# Refining a minibinder against a Bradyrhizobium phage tail assembly protein

The target was a phage tail assembly protein from Bradyrhizobium.

Target sequence: MSDTKFKLSKALQTHSGEVSELTLKEPTARLFVAHGEPFKIRVITNADESQNVEYDFDNAKMVKFLAGMVEPKVDDLIIGGLRASDYLSLRMRAAEVIIGITGTDPTQPSAA

Starting binder: SRFLRRFLRRLLREAERLAGPHSNAMKVLFVQFSNAMVRVAKANGYRGSPRVVRRMRRLIRRFRRAARRYIRRHQ

Predicted structure:
């Protein structure tokens, strides 16, 4: 029921008309089977012992995943026509949907 | 800090044990909770007092809960 909406800064021209907003849906296992992993996560340990995640994207696979995740339906060629800044933001938002870790910070105690 | 590294290794073992097919998600959760442990340790001068140790154990329990909730949601 809860869908992730992503506004485009530059509208995308499609066969169904102009599109300025995409809805990202959770990927099915079929996308992984067809295309493999669209990104890998590395854990980076900083000198002060704090840690970050680093996303290492495979853009070709990521475009295939996006075509399989968005509504209205657009193919990978049309996804490739995105303004670069829209693509970079969208791929990150899609990575968050793919992982599925959202909402309340899980490290915090409940609000009591 | 030796006590902090002990808890970070313990958290890493938990993440590896629970991951199964969810390696990317467990890495994200691991980073979130390891940073919480670092913040707690830093705020307490990197001393492993009984209070700090209790907070570290609590973070491990919350990690397990968050990981199991994720796994249930994504089976």
């Amino acid at each position: 029921m809860s869908d992730t909406k992503f506004k485009l800064s530059k509208a995308l021209q499609t066969h169904s008309g102009e599109v300025s907003e995409l809805t990202l849906k959770e990927p099915t296992a079929r996308l992984f089977v067809a295309h493999g992993e669209p990104f890998k996560i590395r854990v980076i340990t900083n000198a002060d012992e704090s840690q970050n995640v680093e996303y290492d994207f495979d853009n070709a696979k990521m475009v295939k995943f996006l075509a399989g995740m968005v509504e209205p339906k657009v193919d990978d060629l049309i996804i490739g026509g995105l303004r670069a800044s829209d693509y970079l933001s969208l791929r990150m938002r899609a990575a968050e949907v793919i992982i599925g870790i959202t909402g309340t910070d899980p490290t915090q105690p409940s609000a009591a | 800090s030796r006590f902090l590294r002990r808890f970070l290794r313990r958290l890493l073992r938990e993440a590896e044990r629970l991951a199964g097919p969810h390696s990317n998600a467990m890495k994200v959760l691991f980073v979130q909770f390891s940073n919480a442990m670092v913040r707690v340790a830093k705020a307490n001068g990197y001393r492993g007092s009984p209070r700090v140790v209790r907070r570290m154990r609590r973070l491990i329990r919350r990690f397990r809960r968050a990981a199991r909730r994720y796994i249930r949601r994504h089976q």

All structures and outcomes here were computationally predicted, not measured.

## Round 1

Ala36, which rested against target Thr107 from the binder's second helix, became Leu. With this replacement, the binder was predicted to hold the target far less firmly. No reliable bound arrangement emerged, suggesting that leucine was too bulky for the spot.

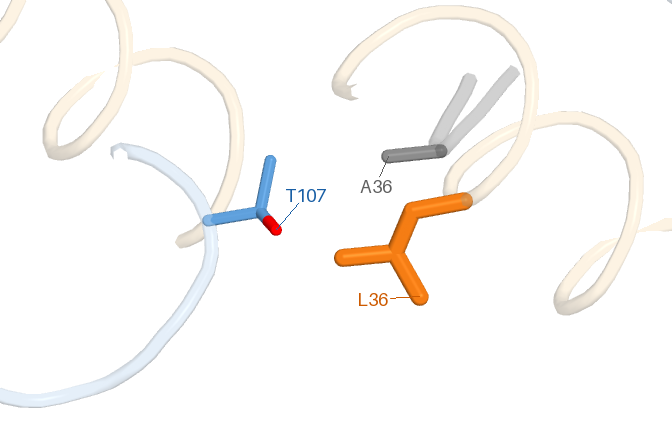
Ala36 to Leu beside Thr107, with the old side chain gray, the new one orange and target residues blue. Dashes in these pictures mark polar contacts in a single prediction; some don't hold up in repeat predictions, and the text doesn't count them.

## Round 2

Lys27 became Arg and Met37 became Leu. Lys27 had touched target Ile41 and Val43 and hydrogen-bonded to the Ile41 backbone; Met37 had no lasting contact. For predicted binding, the pair was about neutral and was not kept. Arginine, also long and positively charged, reproduced lysine's contacts, while Leu37 stayed uninvolved.

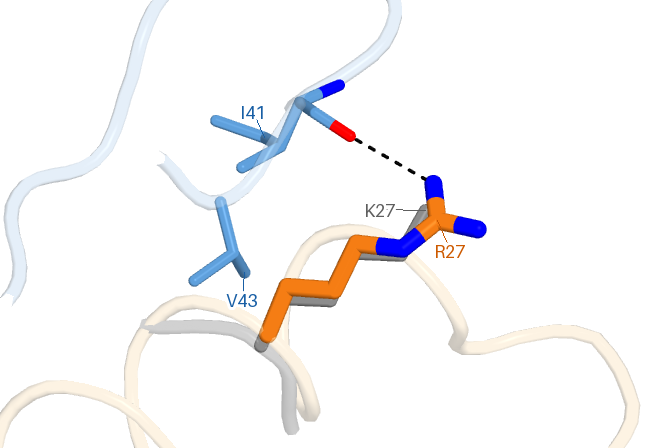
Lys27 to Arg, with target Ile41 and Val43.

## Round 3

Ala15 to Phe, off the interface in the first helix, came with Asn24 to Gln. Asn24 had touched target Phe39 and Ile41, hydrogen-bonding to the latter's backbone. The modelled variant seemed no different as a binder and was set aside. Gln24 hydrogen-bonded to both residues' backbones and touched Lys40, so either amide appeared to suit this strand.

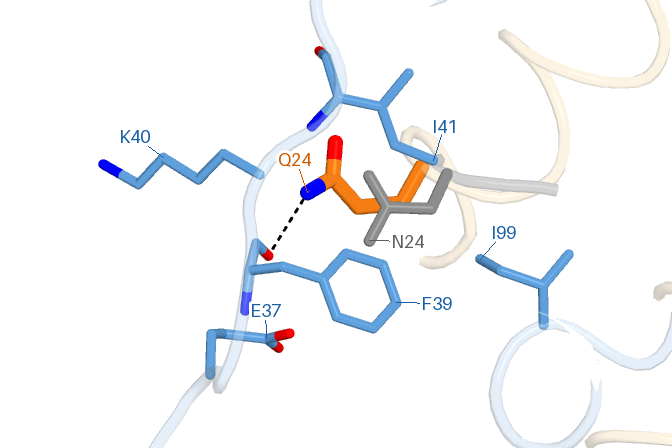
Asn24 to Gln, with target Phe39, Lys40 and Ile41.

## Round 4

Val31 became Ile and Arg39 became Glu. Val31 had nestled among target Val43, Gln51, Asn52 and Val53, whereas Arg39 only grazed Thr107. With both in place, the binder fell far short of the running best in predicted binding, and could not be placed reliably. Isoleucine may have overfilled a snug site, or the charge reversal may have hurt.

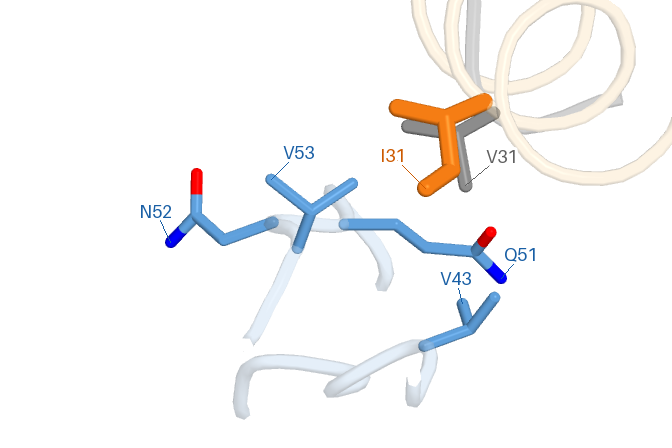
Val31 to Ile, with target Val43, Gln51, Asn52 and Val53.

## Round 5

Lys27, the partner of target Ile41 and Val43, became Met. The variant was predicted to bind more loosely, and its position on the target was uncertain. Methionine kept roughly lysine's length without its polar tip, so perhaps a long side chain here needed a hydrogen-bonding end.

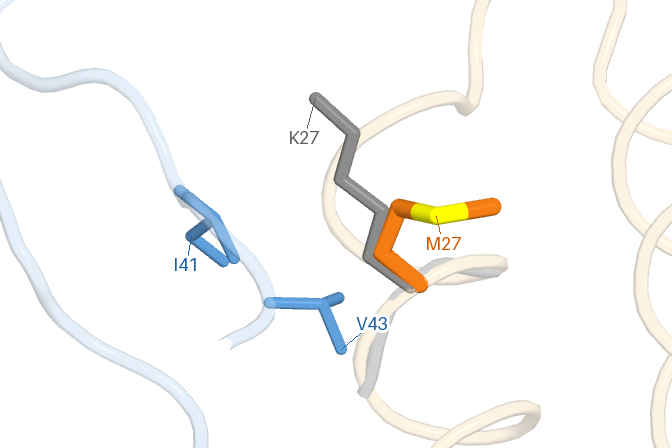
Lys27 to Met, with target Ile41 and Val43.

## Round 6

Phe33, lying against target Pro106 and Thr107, became Tyr. With this replacement, the binder was predicted to hold the target more firmly, and it became the running best.

Tyr33 touched only Pro106, and the contacts around it shifted. Binder Arg39 gained a salt bridge to target Asp105, Gln32 traded its Pro106 contact for a hydrogen bond to the Thr102 backbone, Ala36 moved from Thr107 to Pro106, and Arg62 left Pro109. The added hydroxyl probably favored a different seating of this target loop.

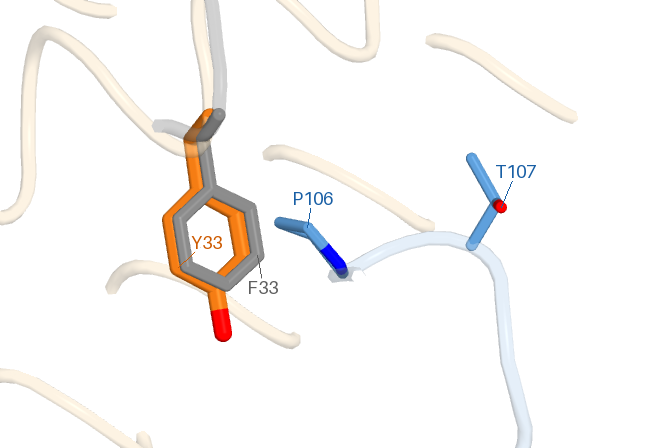
Phe33 to Tyr, with target Pro106 and Thr107.

## Round 7

Ala25 became Gln and Ser34 became Lys. Ala25 had brushed target Ile99 and Ile101, and Ser34 had hydrogen-bonded to Gln51. For predicted binding, the pair was highly detrimental. No dependable complex emerged; either longer side chain could have crowded the interface.

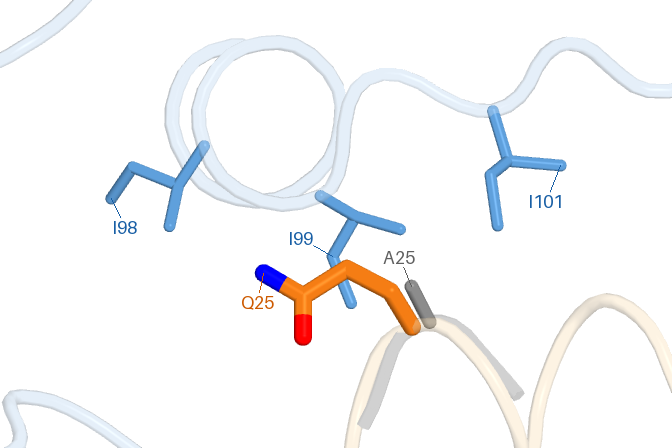
Ala25 to Gln, with target Ile98, Ile99 and Ile101.

## Round 8

Ala25, near target Ile99 and Ile101, became Val, while Leu59, touching Pro106 from the third helix, became Lys. The modelled variant seemed a much weaker binder and had no clear placement. Branched valine may not have fitted, or lysine's charge may have spoiled a hydrophobic contact.

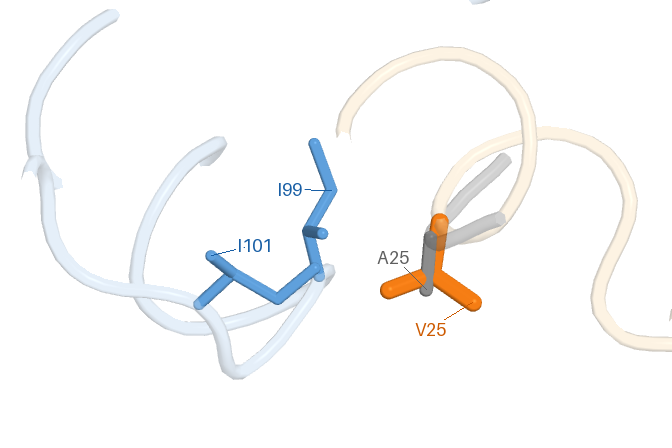
Ala25 to Val, with target Ile99 and Ile101.

## Round 9

Phe30, against target Val43, and Ser34, hydrogen-bonded to Gln51, both became Leu. With these in place, the binder was predicted to underperform the running best badly. Leu30 lost steady contact with the target, and Leu34 touched Gln51 without a hydrogen bond. The missing ring, the added bulk at 34, or both may have been responsible.

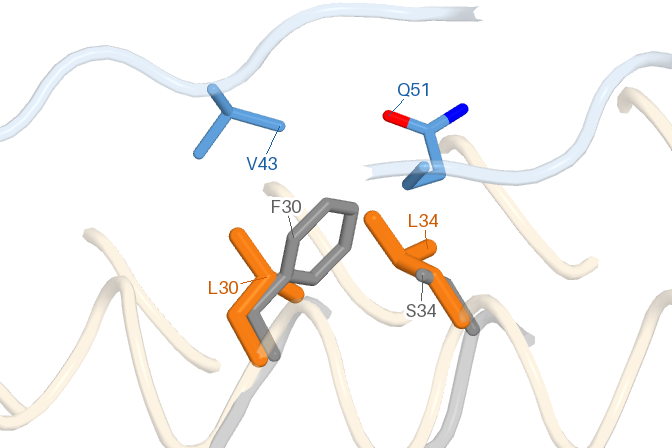
Phe30 to Leu and Ser34 to Leu, with target Val43 and Gln51.

## Round 10

Val31 and Arg62 both became Asn. Val31 had sat among target Val43 and Gln51 to Val53, while Arg62 hydrogen-bonded to the backbones of Pro106, Thr107 and Gln108. The variant was predicted to bind far more loosely.

Asn31 gained a hydrogen bond to the Asn52 backbone but lost Val43, and Asn62 reached only Pro106. Binder Gln32 and Arg39 also lost their links to Thr102 and Asp105. The new bond apparently could not offset reduced hydrophobic contact and a looser grip on the loop.

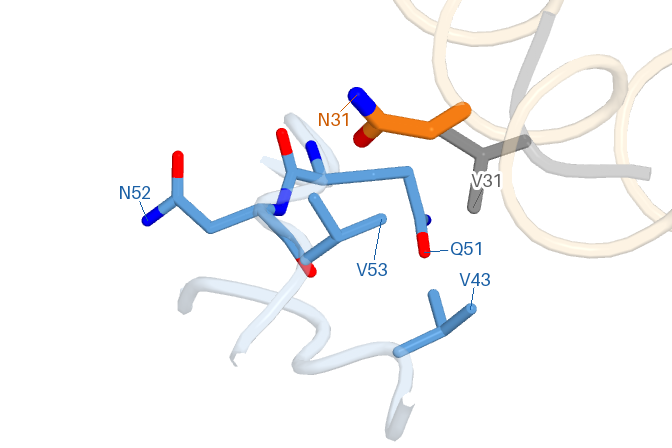
Val31 to Asn, with target Val43, Gln51, Asn52 and Val53.

## Round 11

Leu12 became Arg in the first helix, and Arg55 became Gln in the third. Neither old residue had consistently touched the target. With the pair, the binder was predicted to hold the target more firmly, making it the running best. The new residues made no lasting contact either, so the contacts did not explain the gain.

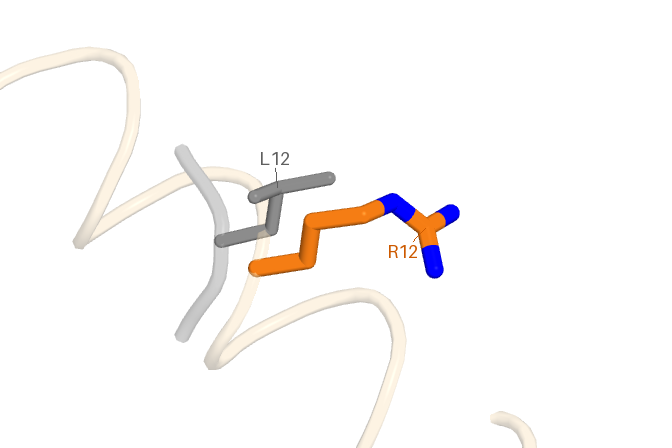
Leu12 to Arg, with no target residue close enough to draw.

## Round 12

Phe30, touching target Val43 and Gln51, became Trp, and Arg65, off the interface, became Phe. For predicted binding, this was detrimental. Trp30 kept Val43 but lost Gln51. Binder Ser34 regained a hydrogen bond to Gln51, while Arg62 lost its bond to Thr107. The larger ring may have fitted poorly, though Phe65 could have contributed.

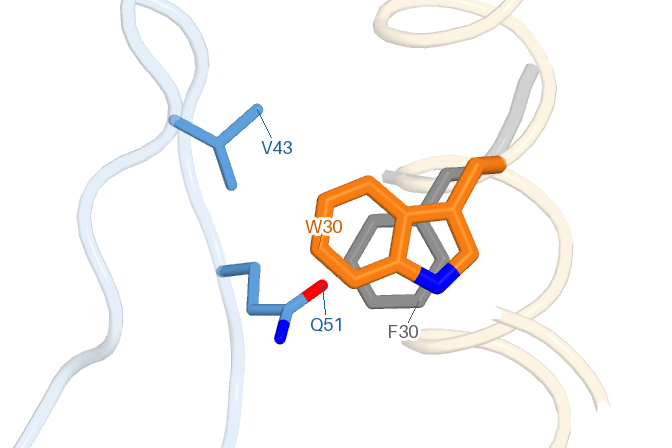
Phe30 to Trp, with target Val43 and Gln51.

## Round 13

Arg12, which had no regular target contact, returned to Leu, and Tyr33, against target Pro106, returned to Phe. The modelled variant seemed a weaker binder. Phe33 regained Thr107, and binder Gln32, Ala36 and Arg62 resumed their starting contacts. The Arg39 salt bridge to target Asp105 and the Leu59 contact with Pro106 disappeared. This supported tyrosine's role in seating the loop, although position 12 may also have mattered.

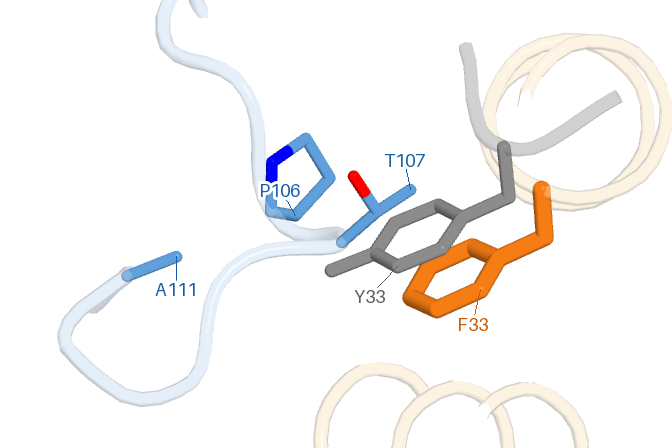
Tyr33 to Phe, with target Pro106, Thr107 and Ala111.

## Round 14

Asn24 became Ser and Ala25 became Arg. Asn24 had hydrogen-bonded to the backbones of target Phe39 and Ile41, while Ala25 skimmed Ile99 and Ile101. With both in place, the binder trailed the running best widely in predicted binding, with no trustworthy placement. Serine may have been too short to reach the strand, or arginine too large beside the isoleucines.

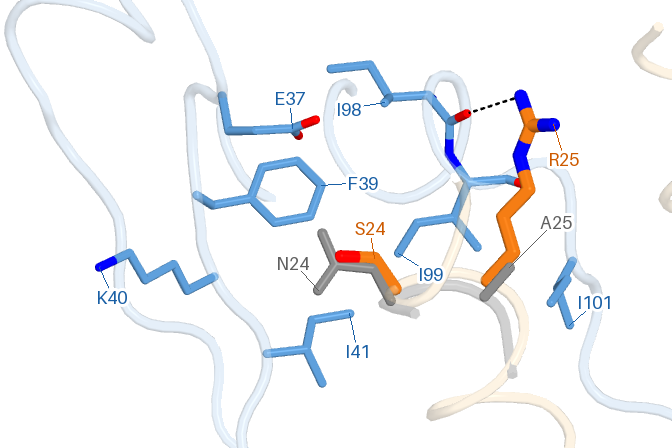
Asn24 to Ser and Ala25 to Arg, with target Phe39, Ile41, Ile99 and Ile101.

## Round 15

Ala25, close to target Ile99 and Ile101, became Leu, and Leu29, resting on Ile101, became His. The variant was predicted to bind far more loosely, and its bound arrangement was unresolved. Polar histidine may have suited Ile101 poorly. Larger residues at 25 had also fared badly whatever their chemistry, hinting at limited room, though each came with another replacement.

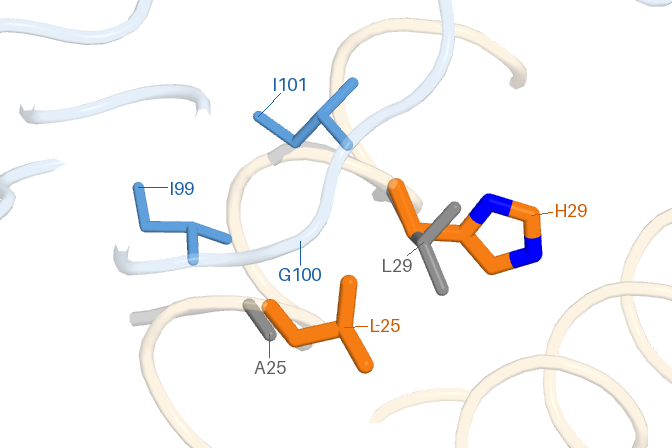
Ala25 to Leu and Leu29 to His, with target Ile99, Gly100 and Ile101.

## Round 16

Phe30, against target Val43 and Gln51, became Tyr, while Tyr33, against Pro106, became Phe. With this swap, the binder was predicted to hold the target less firmly. Tyr30 kept its contacts and added a hydrogen bond to Gln51. However, the loop contacts reverted as in round 13, again losing the salt bridge to Asp105, which made Phe33 the likelier cause.

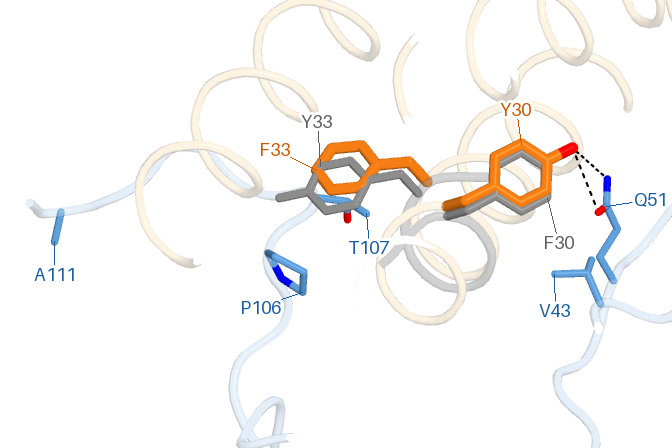
Phe30 to Tyr and Tyr33 to Phe, with target Val43, Gln51, Pro106 and Thr107.

## Round 17

Lys27 and Ser34 both became Ala. Lys27 had touched target Ile41 and Val43 and hydrogen-bonded to the Ile41 backbone; Ser34 by now only grazed Gln51. For predicted binding, the pair was beneficial and gave a new running best.

Ala27 kept only a contact with Ile41, and Ala34 settled against Gln51. Binder Leu4 gained target Glu49, while Leu59 lost Thr107. Small, helix-favoring alanines may have steadied the helix and let it sit closer, though neither could be credited alone. Lysine's hydrogen bond was apparently dispensable here, unlike when long methionine took its place.

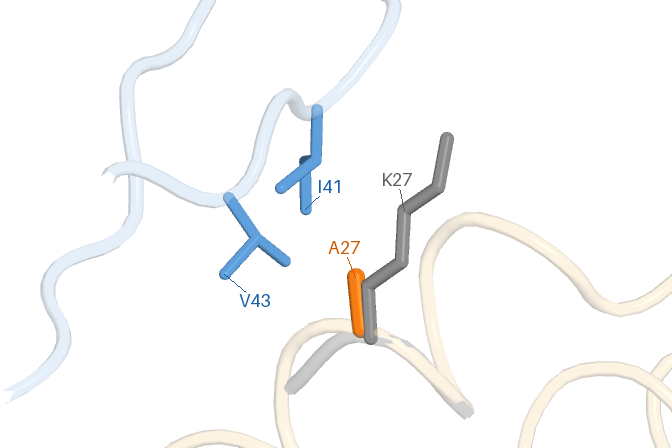
Lys27 to Ala, with target Ile41 and Val43.

## Round 18

Ser23, in faint contact with target Lys40, became Arg, and Phe30, against Val43 and Gln51, became Ile. The modelled variant seemed a much weaker binder. Arg23 made no lasting contact, and Ile30 lost Val43 and scarcely reached Gln51. As in round 9, an aliphatic residue seemed unable to replace the ring, though arginine near Lys40 may also have hurt.

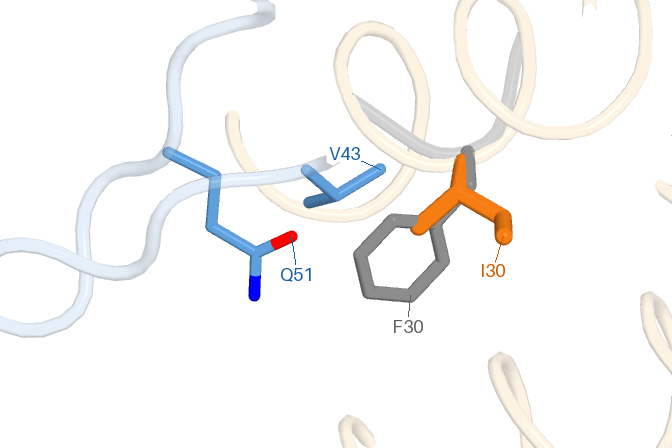
Phe30 to Ile, with target Val43 and Gln51.

## What this target wants from a binder

The best design came from round 17 and carried Leu12 to Arg, Lys27 to Ala, Phe33 to Tyr, Ser34 to Ala and Arg55 to Gln. Its complex was modelled with confidence, and it was predicted to bind far better than the start.

Final binder: SRFLRRFLRRLRREAERLAGPHSNAMAVLFVQYANAMVRVAKANGYRGSPRVVRQMRRLIRRFRRAARRYIRRHQ

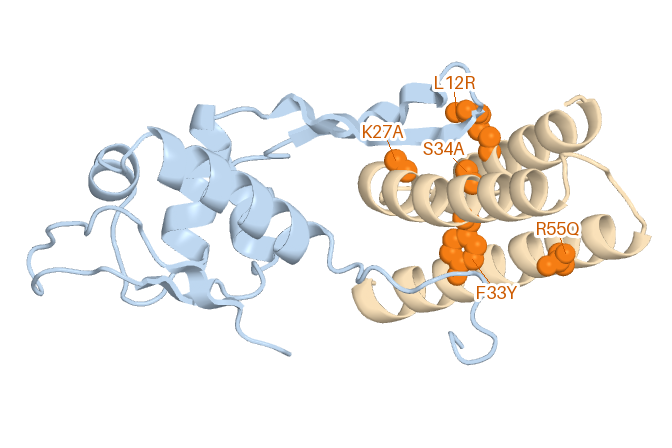
The final complex, with the target pale blue, the binder pale orange and side chains differing from the start as orange spheres.

The predictions favored a second helix lying close against the target's strands. An amide at binder position 24 hydrogen-bonded to the backbones of target Phe39 and Ile41, Phe30 covered Val43 and Gln51, and compact Val31 fitted among Val43, Gln51, Asn52 and Val53. Alanines at 27 and 34 worked well together. Binder Asn35 bonded to the Gln51 backbone and Arg5 formed a salt bridge with Glu49, though neither was varied.

Toward target Ile99 and Ile101, the binder presented hydrophobic Val28 and Leu29, along with Tyr70. At the loop from Asp105 to Gln108, the predictions favored binder Tyr33 over Phe, accompanied by Ala36 and Leu59 against Pro106, Arg39 paired with Asp105, and Arg62 bonded to the backbone.

They argued against leucine at 36 and methionine at 27. Less certainly, since these came in pairs, they disfavored bulk at 25 or 34, aliphatic residues or tryptophan at 30, isoleucine or asparagine at 31, and giving up the arginines at 39 and 62.